The target is a PadR family transcriptional regulator from Haloarculaceae, one of a family of DNA-binding proteins that control gene expression; the sequence used here may be one domain of it.

Target sequence: MAKEDRQQQVLQFLAEYDLALPPRAIYRNLRLHYNITFGYSSVDNYLDEFVEEGLCDRVDPEKLEERELVSLPSGRTHRAYYIITEKGRDKLSD

The starting design is a 94-residue minibinder.

Starting design: SMTNEERFKRVDELLEEFFEQAKKEGLSEDLKFILPLLIQLADKIASGKLTKEEREKLHRFAVRLYEIFRSELSPKIREIVDEILRILKEAINN

Folding the sequences together gives this model.
Amino acid sequence: MAKEDRQQQVLQFLAEYDLALPPRAIYRNLRLHYNITFGYSSVDNYLDEFVEEGLCDRVDPEKLEERELVSLPSGRTHRAYYIITEKGRDKLSD
Amino acid sequence: SMTNEERFKRVDELLEEFFEQAKKEGLSEDLKFILPLLIQLADKIASGKLTKEEREKLHRFAVRLYEIFRSELSPKIREIVDEILRILKEAINN
């Protein structure tokens, strides 16, 4: 499976539910319910690439507990949750 | 028989119980996402912006994701989460 196909699987998953999730929850669900063959580090890398391309945002989980969707500062990746953007949804429409 | 307003109020109380219990037990970092997941689920179901089918789909996804991690949770946390999900299911159906 080509890298672009693997990236599309991850992005499609995020688009389906419009939820902010951490990489391990995303990976475990893809592994167990979508039978992906690529590993956690690939998922983590794809999420970073999505953020760089504006396809996803990194959001603050402490603000989620306060019922707010607040982006993390640029470069803050530790314990980040990821949610798809409108640009990410538009890319899947192609 | 409860109204949906009463159901969402009860869910908010249970979310607070989850937070306090998770803090008391020192819930692992890999499992902390369950609280923001449930908050996002409750907010989307309560918002009135989703169809019943969309709410059912989102609820089913949250249940499936939780089930991946359920065996790693204490019996007390499982009881709280199971009750939240049950009440949210009732809210979707009423």
């Amino acid at each position: 499976m080509a890298k672009e196909d693997r990236q599309q699987q991850v992005l499609q998953f995020l688009a389906e539910y419009d939820l902010a999730l951490p990489p391990r929850a995303i990976y475990r669900n893809l592994r167990l319910h979508y039978n992906i063959t690529f590993g956690y580090s690939s998922v983590d890398n794809y999420l970073d690439e999505f953020v760089e391309e504006g396809l996803c945002d990194r959001v603050d989980p402490e603000k989620l507990e306060e019922r707010e969707l607040v982006s993390l500062p640029s470069g803050r990746t530790h314990r980040a949750y990821y949610i798809i953007t409108e640009k990410g949804r538009d890319k899947l429409s192609d | 028989s409860m109204t949906n307003e009463e159901r969402f109020k009860r869910v908010d109380e249970l979310l607070e119980e989850f937070f306090e219990q998770a803090k008391k037990e020192g819930l692992s970092e890999d499992l902390k996402f369950i609280l923001p997941l449930l908050i996002q689920l409750a907010d989307k179901i309560a918002s009135g912006k989703l169809t019943k089918e969309e709410r059912e789909k989102l609820h089913r996804f949250a249940v499936r994701l939780y089930e991946i991690f359920r065996s790693e949770l204490s019996p007390k946390i499982r009881e709280i989460v199971d009750e939240i999900l049950r009440i949210l299911k009732e809210a979707i159906n009423n």

Three binder helices matter here. Helix 2 runs along the middle of the interface. Its Phe33 packs on target Pro22, Ala25 and Tyr81, Pro36 on Leu64, Glu65 and Tyr81, and Gln40 on Leu19, Ala20 and Leu64. Charged binder residues surround this greasy strip: Glu29 pairs with target Arg79, Asp30 with Arg24, Asp43 with Arg67, and Lys44 with Asp18. Helix 3 adds Phe61, set among target Phe13, Tyr17, Leu19 and Leu21, along with Ile68, Phe69 and Glu72 near Arg28. Helix 1 contributes mainly Asp12, which pairs with Arg67.

Structures and outcomes alike are computed: each change is judged by how a structure prediction model scores the interface, and nothing is measured. Each variant is compared with the template, the best design so far.

On helix 3, binder Arg64 hydrogen-bonds to target His33 and packs on it. What does R64F do? It scores level with the template, which stays as it is. Phe64 loses the hydrogen bond but still packs on His33. Stacking between two aromatic rings may make up for the lost polar contact.

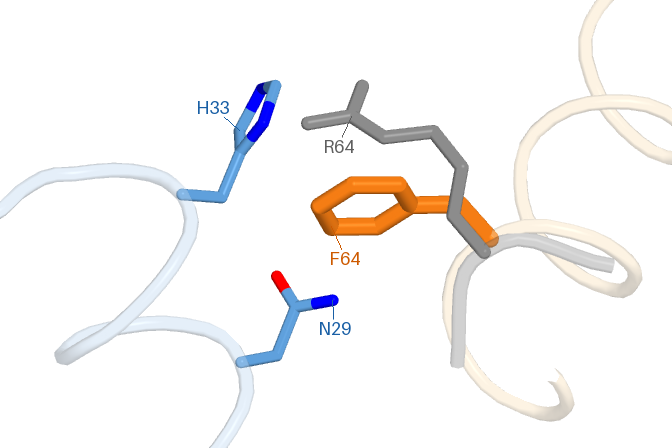
Close-up of R64F with target Asn29 and His33; the old side chain is gray, the new one orange and the target residues blue. Each close-up shows one of several predicted models, with close polar atoms joined by dashes; the text counts only contacts that most of the models share.

How does the template respond to F19L on helix 1 together with E29M and F33L on helix 2? The variant scores far below it and is dropped. Position 19 hardly meets the target with either residue. Met29 still packs on target Arg79 but has no charge to pair with it, while Leu33 only grazes Pro22, Ala25 and Tyr81, where Phe33 packed firmly. The smaller, non-aromatic side chain probably fills that site less well, though the three changes cannot be separated.

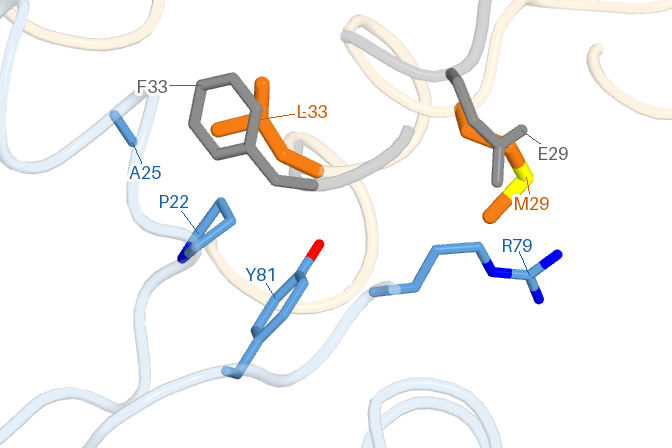
Close-up of F33L and E29M with target Pro22, Ala25, Arg79 and Tyr81.

Two binder acids, Asp12 and Asp43, both pair with target Arg67. What happens with D12E and D43L together? The variant ranks lower, and the template is kept. Glu12 holds its salt bridge. Leu43 still packs on Arg67 but cannot pair with its charge, which is the likelier cost. Elsewhere, binder Lys57 stops packing on target Glu16.

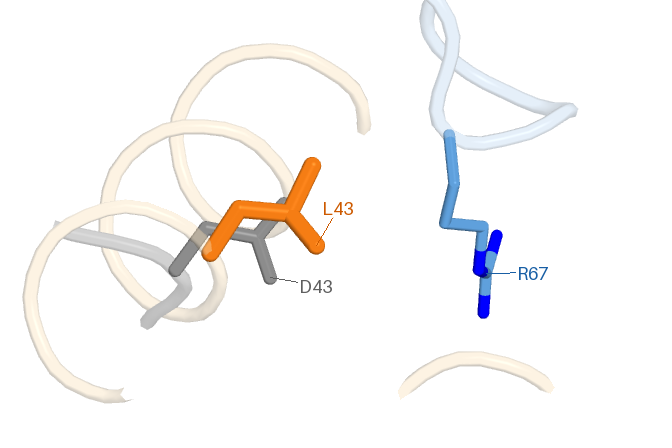
Close-up of D43L with target Arg67.

Consider L15V on helix 1, F33Y on helix 2 and F61Y on helix 3, made at once. Do they help? They score below the template, which does not change. Tyr33 packs on the same three target residues, but the hydrogen bond from the residue's backbone to Tyr81 is gone. Tyr61 leaves Phe13, Leu19 and Leu21 and packs on Glu16 and Tyr17 instead, while neighboring Lys57 loses its contacts with those two residues. Tyrosine's polar hydroxyl may sit poorly in so greasy a pocket, but the result belongs to all three changes.

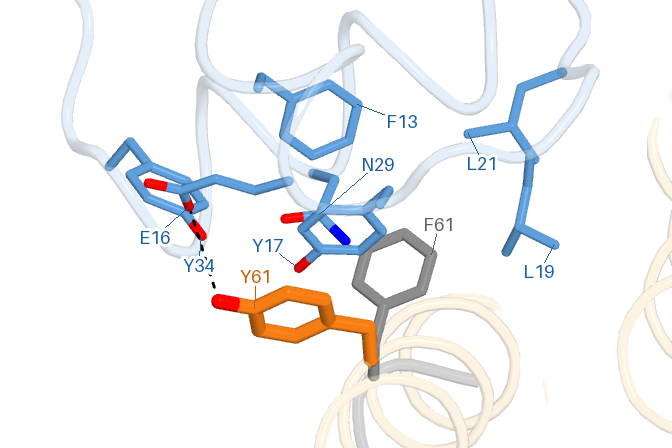
Close-up of F61Y with target Phe13, Glu16, Tyr17, Leu19, Leu21, Asn29 and Tyr34.

In the middle of helix 2, what if P36F and Q40M come together? The variant ranks far lower and is set aside. Neither new side chain is placed with confidence, so the packing of Pro36 and the hydrogen bond from Gln40 to the backbone of target Ala20 can no longer be relied on. Methionine cannot make that bond, a plausible part of the loss, but the pair leaves the blame shared.

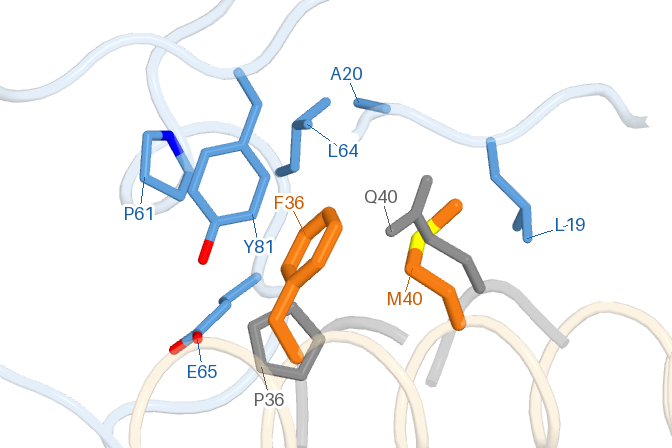
Close-up of P36F and Q40M with target Leu19, Ala20, Pro61, Leu64, Glu65 and Tyr81.

Would L37I, Q40E and E72I suit the target? This variant also scores far below the template, which stands. Ile37 gains packing on target Leu21, and Glu40 keeps every contact listed for Gln40, including the hydrogen bond to Ala20's backbone. The clear loss is at the far end of helix 3, where Ile72 has no charge to pair with Arg28. That may contribute, but it is not shown to account for so large a drop.

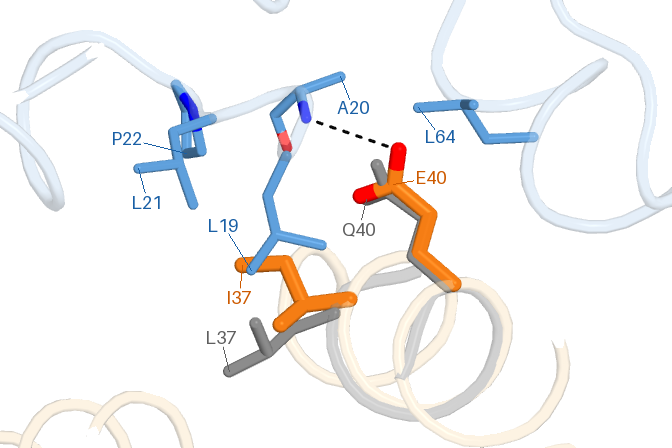
Close-up of Q40E and L37I with target Leu19, Ala20, Leu21, Pro22 and Leu64.

What comes of L15N on helix 1 with K32F and L35I on helix 2? The variant scores below the template, so nothing is carried forward. Phe32 only brushes target Glu65 and Tyr81, and Asn15 has no lasting contact. Ile35 loses the packing that Leu35 had on Glu65. The lost packing is a reasonable suspect, but no single change is isolated.

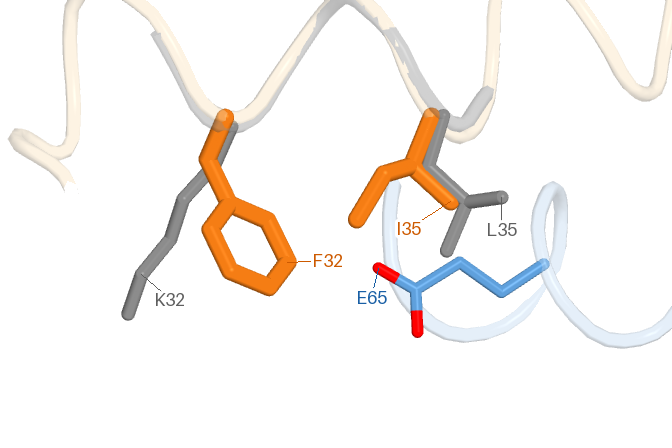
Close-up of K32F and L35I with target Glu65.

Binder Lys44 pairs with target Asp18, hydrogen-bonds to its backbone and packs on Leu19. What does K44E do, made alone? It ranks far lower, and the template keeps its lysine. Glu44 makes no lasting contact with the target. A negative side chain facing the negative Asp18 would be expected to repel it, which fits the loss of all three interactions.

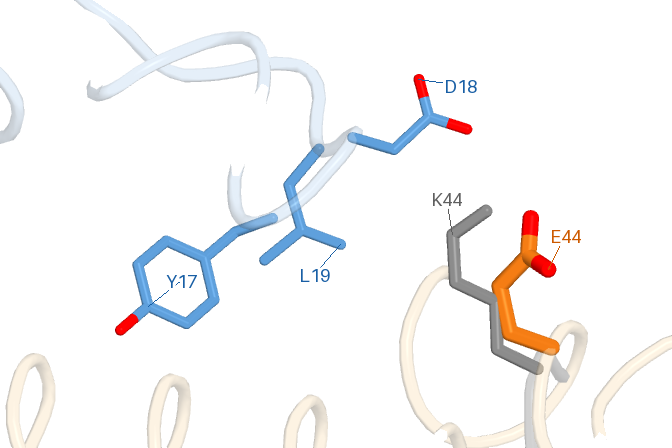
Close-up of K44E with target Tyr17, Asp18 and Leu19.

What if Pro36 becomes isoleucine, P36I, with nothing else altered? The variant scores above the template and replaces it. Ile36 keeps the packing on target Leu64, Glu65 and Tyr81 and adds Pro61. Leu35 loses its contact with Glu65 and Gln40 its contact with Leu64, so the gain is not free. A larger greasy side chain probably covers this patch better than proline does.

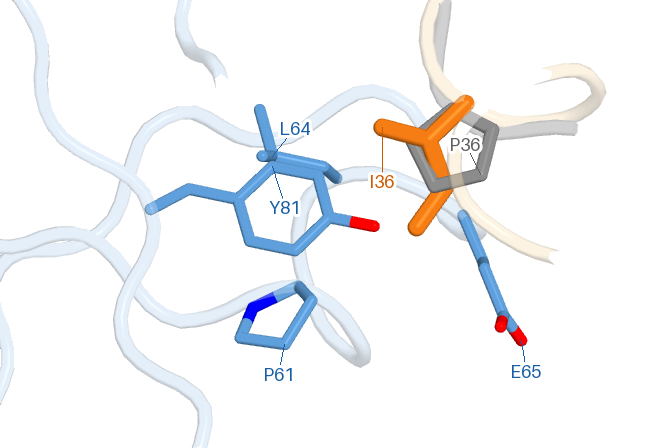
Close-up of P36I with target Pro61, Leu64, Glu65 and Tyr81.

With Ile36 in place, how does A42H on helix 2 fare beside F61L on helix 3? The pair ranks higher and becomes the new template. His42 merely grazes target Arg67. Leu61 packs on Glu16 and Tyr17 rather than deeper among Phe13, Leu19 and Leu21, while binder Phe33 now reaches Leu21 and Leu65 reaches Tyr17. Lys57 loses its salt bridge with Glu16. Tyr61 had the same listed partners as Leu61 in a variant that ranked lower, so the contacts alone do not explain this gain.

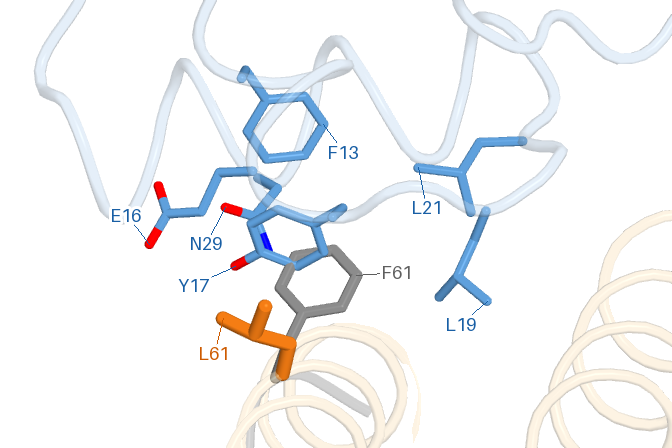
Close-up of F61L with target Phe13, Glu16, Tyr17, Leu19, Leu21 and Asn29.

Binder Lys32 now forms a salt bridge with target Glu65. Does K32H change the ranking? It scores about level, and the template is retained. His32 hydrogen-bonds to Glu65 and packs on it. One polar interaction seems to stand in for the other.

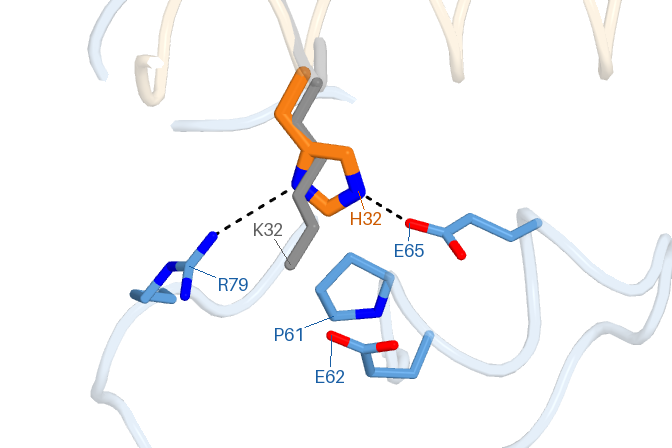
Close-up of K32H with target Pro61, Glu62, Glu65 and Arg79.

What do Q40D and K44H do as a pair on helix 2? They score far below the template and are not kept. Neither Asp40 nor His44 is placed with confidence, which leaves the contacts around target Asp18, Leu19 and Ala20 in doubt. Histidine carries a full positive charge less dependably than lysine, so it may pair less well with Asp18; how much Asp40 adds to the loss is unknown.

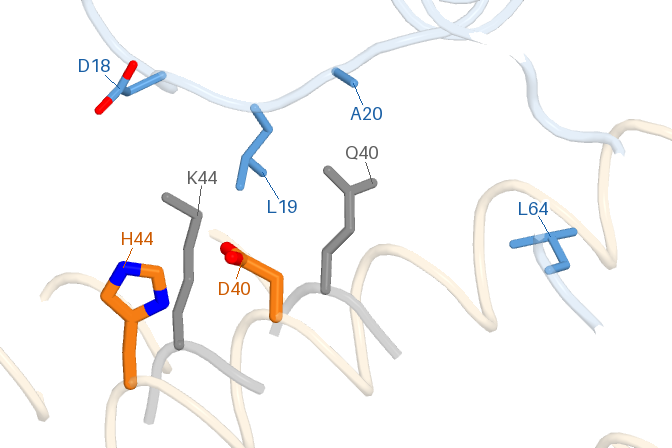
Close-up of Q40D and K44H with target Asp18, Leu19, Ala20 and Leu64.

Take L37N on helix 2 with F69L and E72W on helix 3: better or worse? The variant ranks below the template, which is unchanged. Asn37 gains a hydrogen bond to target Tyr17 and packs on it. Leu69, however, only skims Arg28 where Phe69 packed on both Ala25 and Arg28, and Trp72 gives up salt bridges with Arg24 and Arg28. The lost charge pairing and packing probably outweigh the gain, though their shares are unknown.

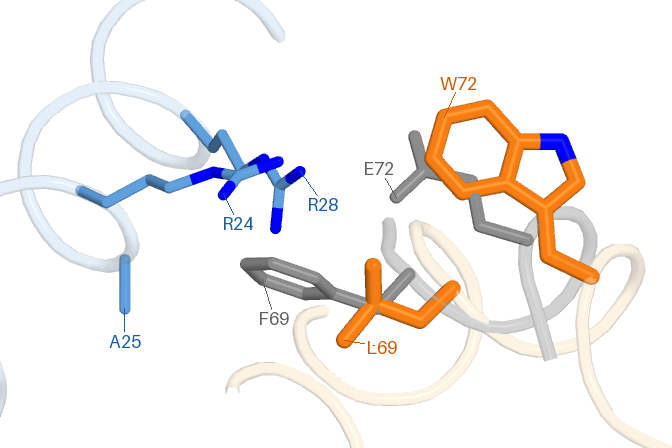
Close-up of F69L and E72W with target Arg24, Ala25 and Arg28.

Asp30, on helix 2, pairs with target Arg24. What does D30W do by itself? The variant scores below the template, and Asp30 stays. Trp30 packs on Arg24, so contact remains, but the opposite charge is gone. This suggests that packing on the arginine does not fully replace pairing with it.

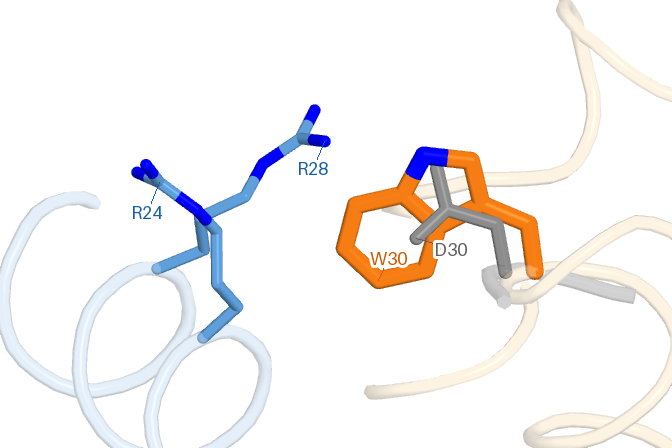
Close-up of D30W with target Arg24 and Arg28.

Leu15 on helix 1 lies at the edge of target Arg67. Does L15D, a single change, improve matters? It ranks lower, and the template stands. Asp15 still only grazes Arg67 and forms no salt bridge. Meanwhile binder Lys32 loses its salt bridge with Glu65 and comes near the like-charged Arg79. That shift may be part of the cost, but the contacts do not show why it happens.

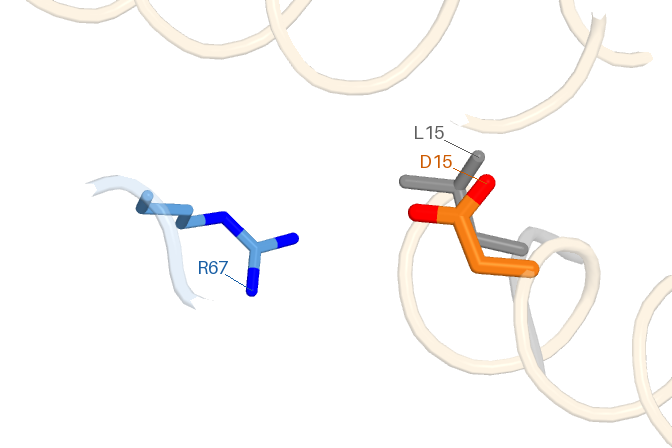
Close-up of L15D with target Arg67.

What about L61I, F69H and E72R, all on helix 3? The variant scores far below the template and is discarded. Ile61 keeps target Tyr17 but loses Glu16, and His69 exchanges packing on Ala25 for a hydrogen bond to Arg28. Arg72 puts a positive charge near Arg28, where Glu72 had been paired. Repulsion between like charges is a likely contributor, though the other two changes may also count.

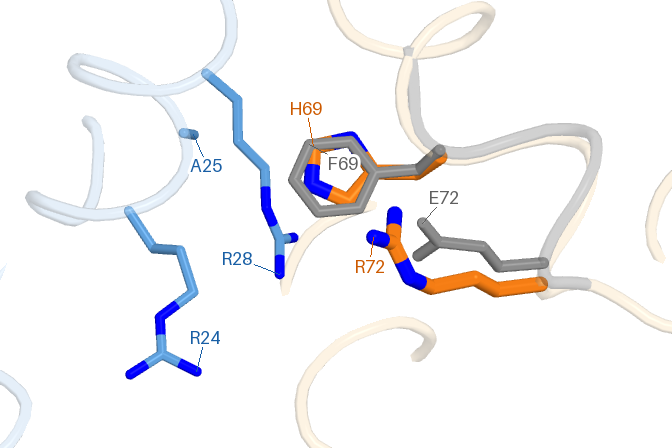
Close-up of F69H and E72R with target Arg24, Ala25 and Arg28.

Now V11A and F19K on helix 1 are joined by L58N on helix 3. Where does this variant rank? It ranks above the template and takes its place. Positions 11 and 19 have no lasting target contact before or after. Asn58 gives up packing on target Leu19 and only skims Tyr17, while Lys44 regains its hydrogen bond to Asp18's backbone and Phe33 loses Tyr81. These contacts do not clearly explain the gain, and no one change can claim it.

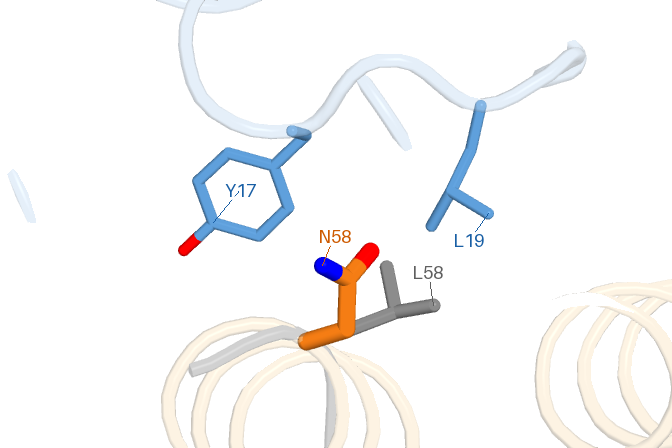
Close-up of L58N with target Tyr17 and Leu19.

Against this new template, what do I39V on helix 2 and R64S on helix 3 do together? They score below it, and neither is adopted. Val39 still packs on target Arg67 but no longer on Glu65. Ser64 hydrogen-bonds to His33 instead of packing on it. Both side chains are smaller than those they replace, so lost packing may matter, even though Phe33 regains Tyr81.

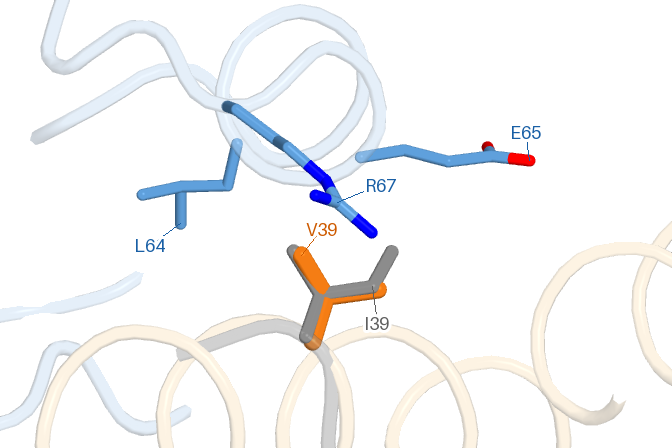
Close-up of I39V with target Leu64, Glu65 and Arg67.

The best design is therefore the template carrying V11A, F19K, P36I, A42H, L58N and F61L. It ranks far above the start, and its predicted interface is confident.

Final design: SMTNEERFKRADELLEEFKEQAKKEGLSEDLKFILILLIQLHDKIASGKLTKEEREKNHRLAVRLYEIFRSELSPKIREIVDEILRILKEAINN

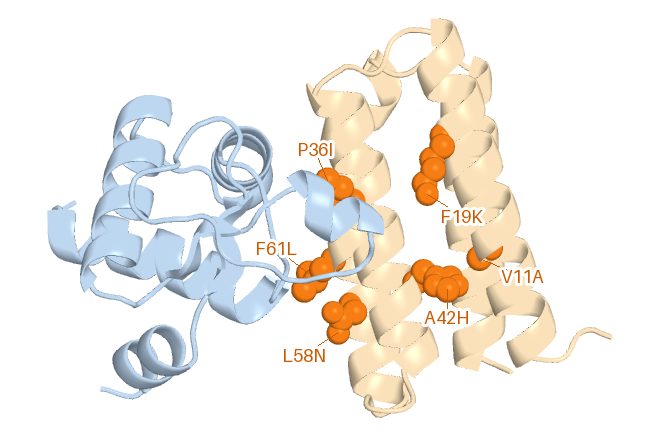
The whole final complex, with the target pale blue, the binder pale orange and the side chains that differ from the start shown as orange spheres.

What does this target want from a binder? The predictions favor a greasy strip on helix 2 framed by well-matched charges. At position 36, isoleucine is the clearest gain, since it was tested alone, and it covers target Pro61, Leu64, Glu65 and Tyr81. Phenylalanine there fell far behind, but only alongside Q40M. Position 33 seems to want phenylalanine against Pro22 and Ala25; leucine and tyrosine both appeared in lower-ranking sets.

The charges should oppose the target's. Lysine at 44 suits Asp18, and glutamate there is strongly disfavored. Aspartate at 30 suits Arg24 better than tryptophan does. Acids at 29, 43 and 72 match Arg79, Arg67 and Arg28, and every set that removed one ranked lower, though always with other changes present. An added acid is not automatically useful, as L15D shows. Gln40 is best kept: methionine, glutamate and aspartate all came in sets that ranked far lower, even when glutamate preserved the contacts.

On helix 3, leucine at 61 belongs to a winning pair, while tyrosine and isoleucine belong to losing sets. Phe69 likewise looks worth keeping over leucine or histidine. Some positions are more forgiving: phenylalanine at 64 and histidine at 32 each held level when tried alone. The gains that came with A42H, V11A, F19K and L58N are best treated as group results until each change is tested separately.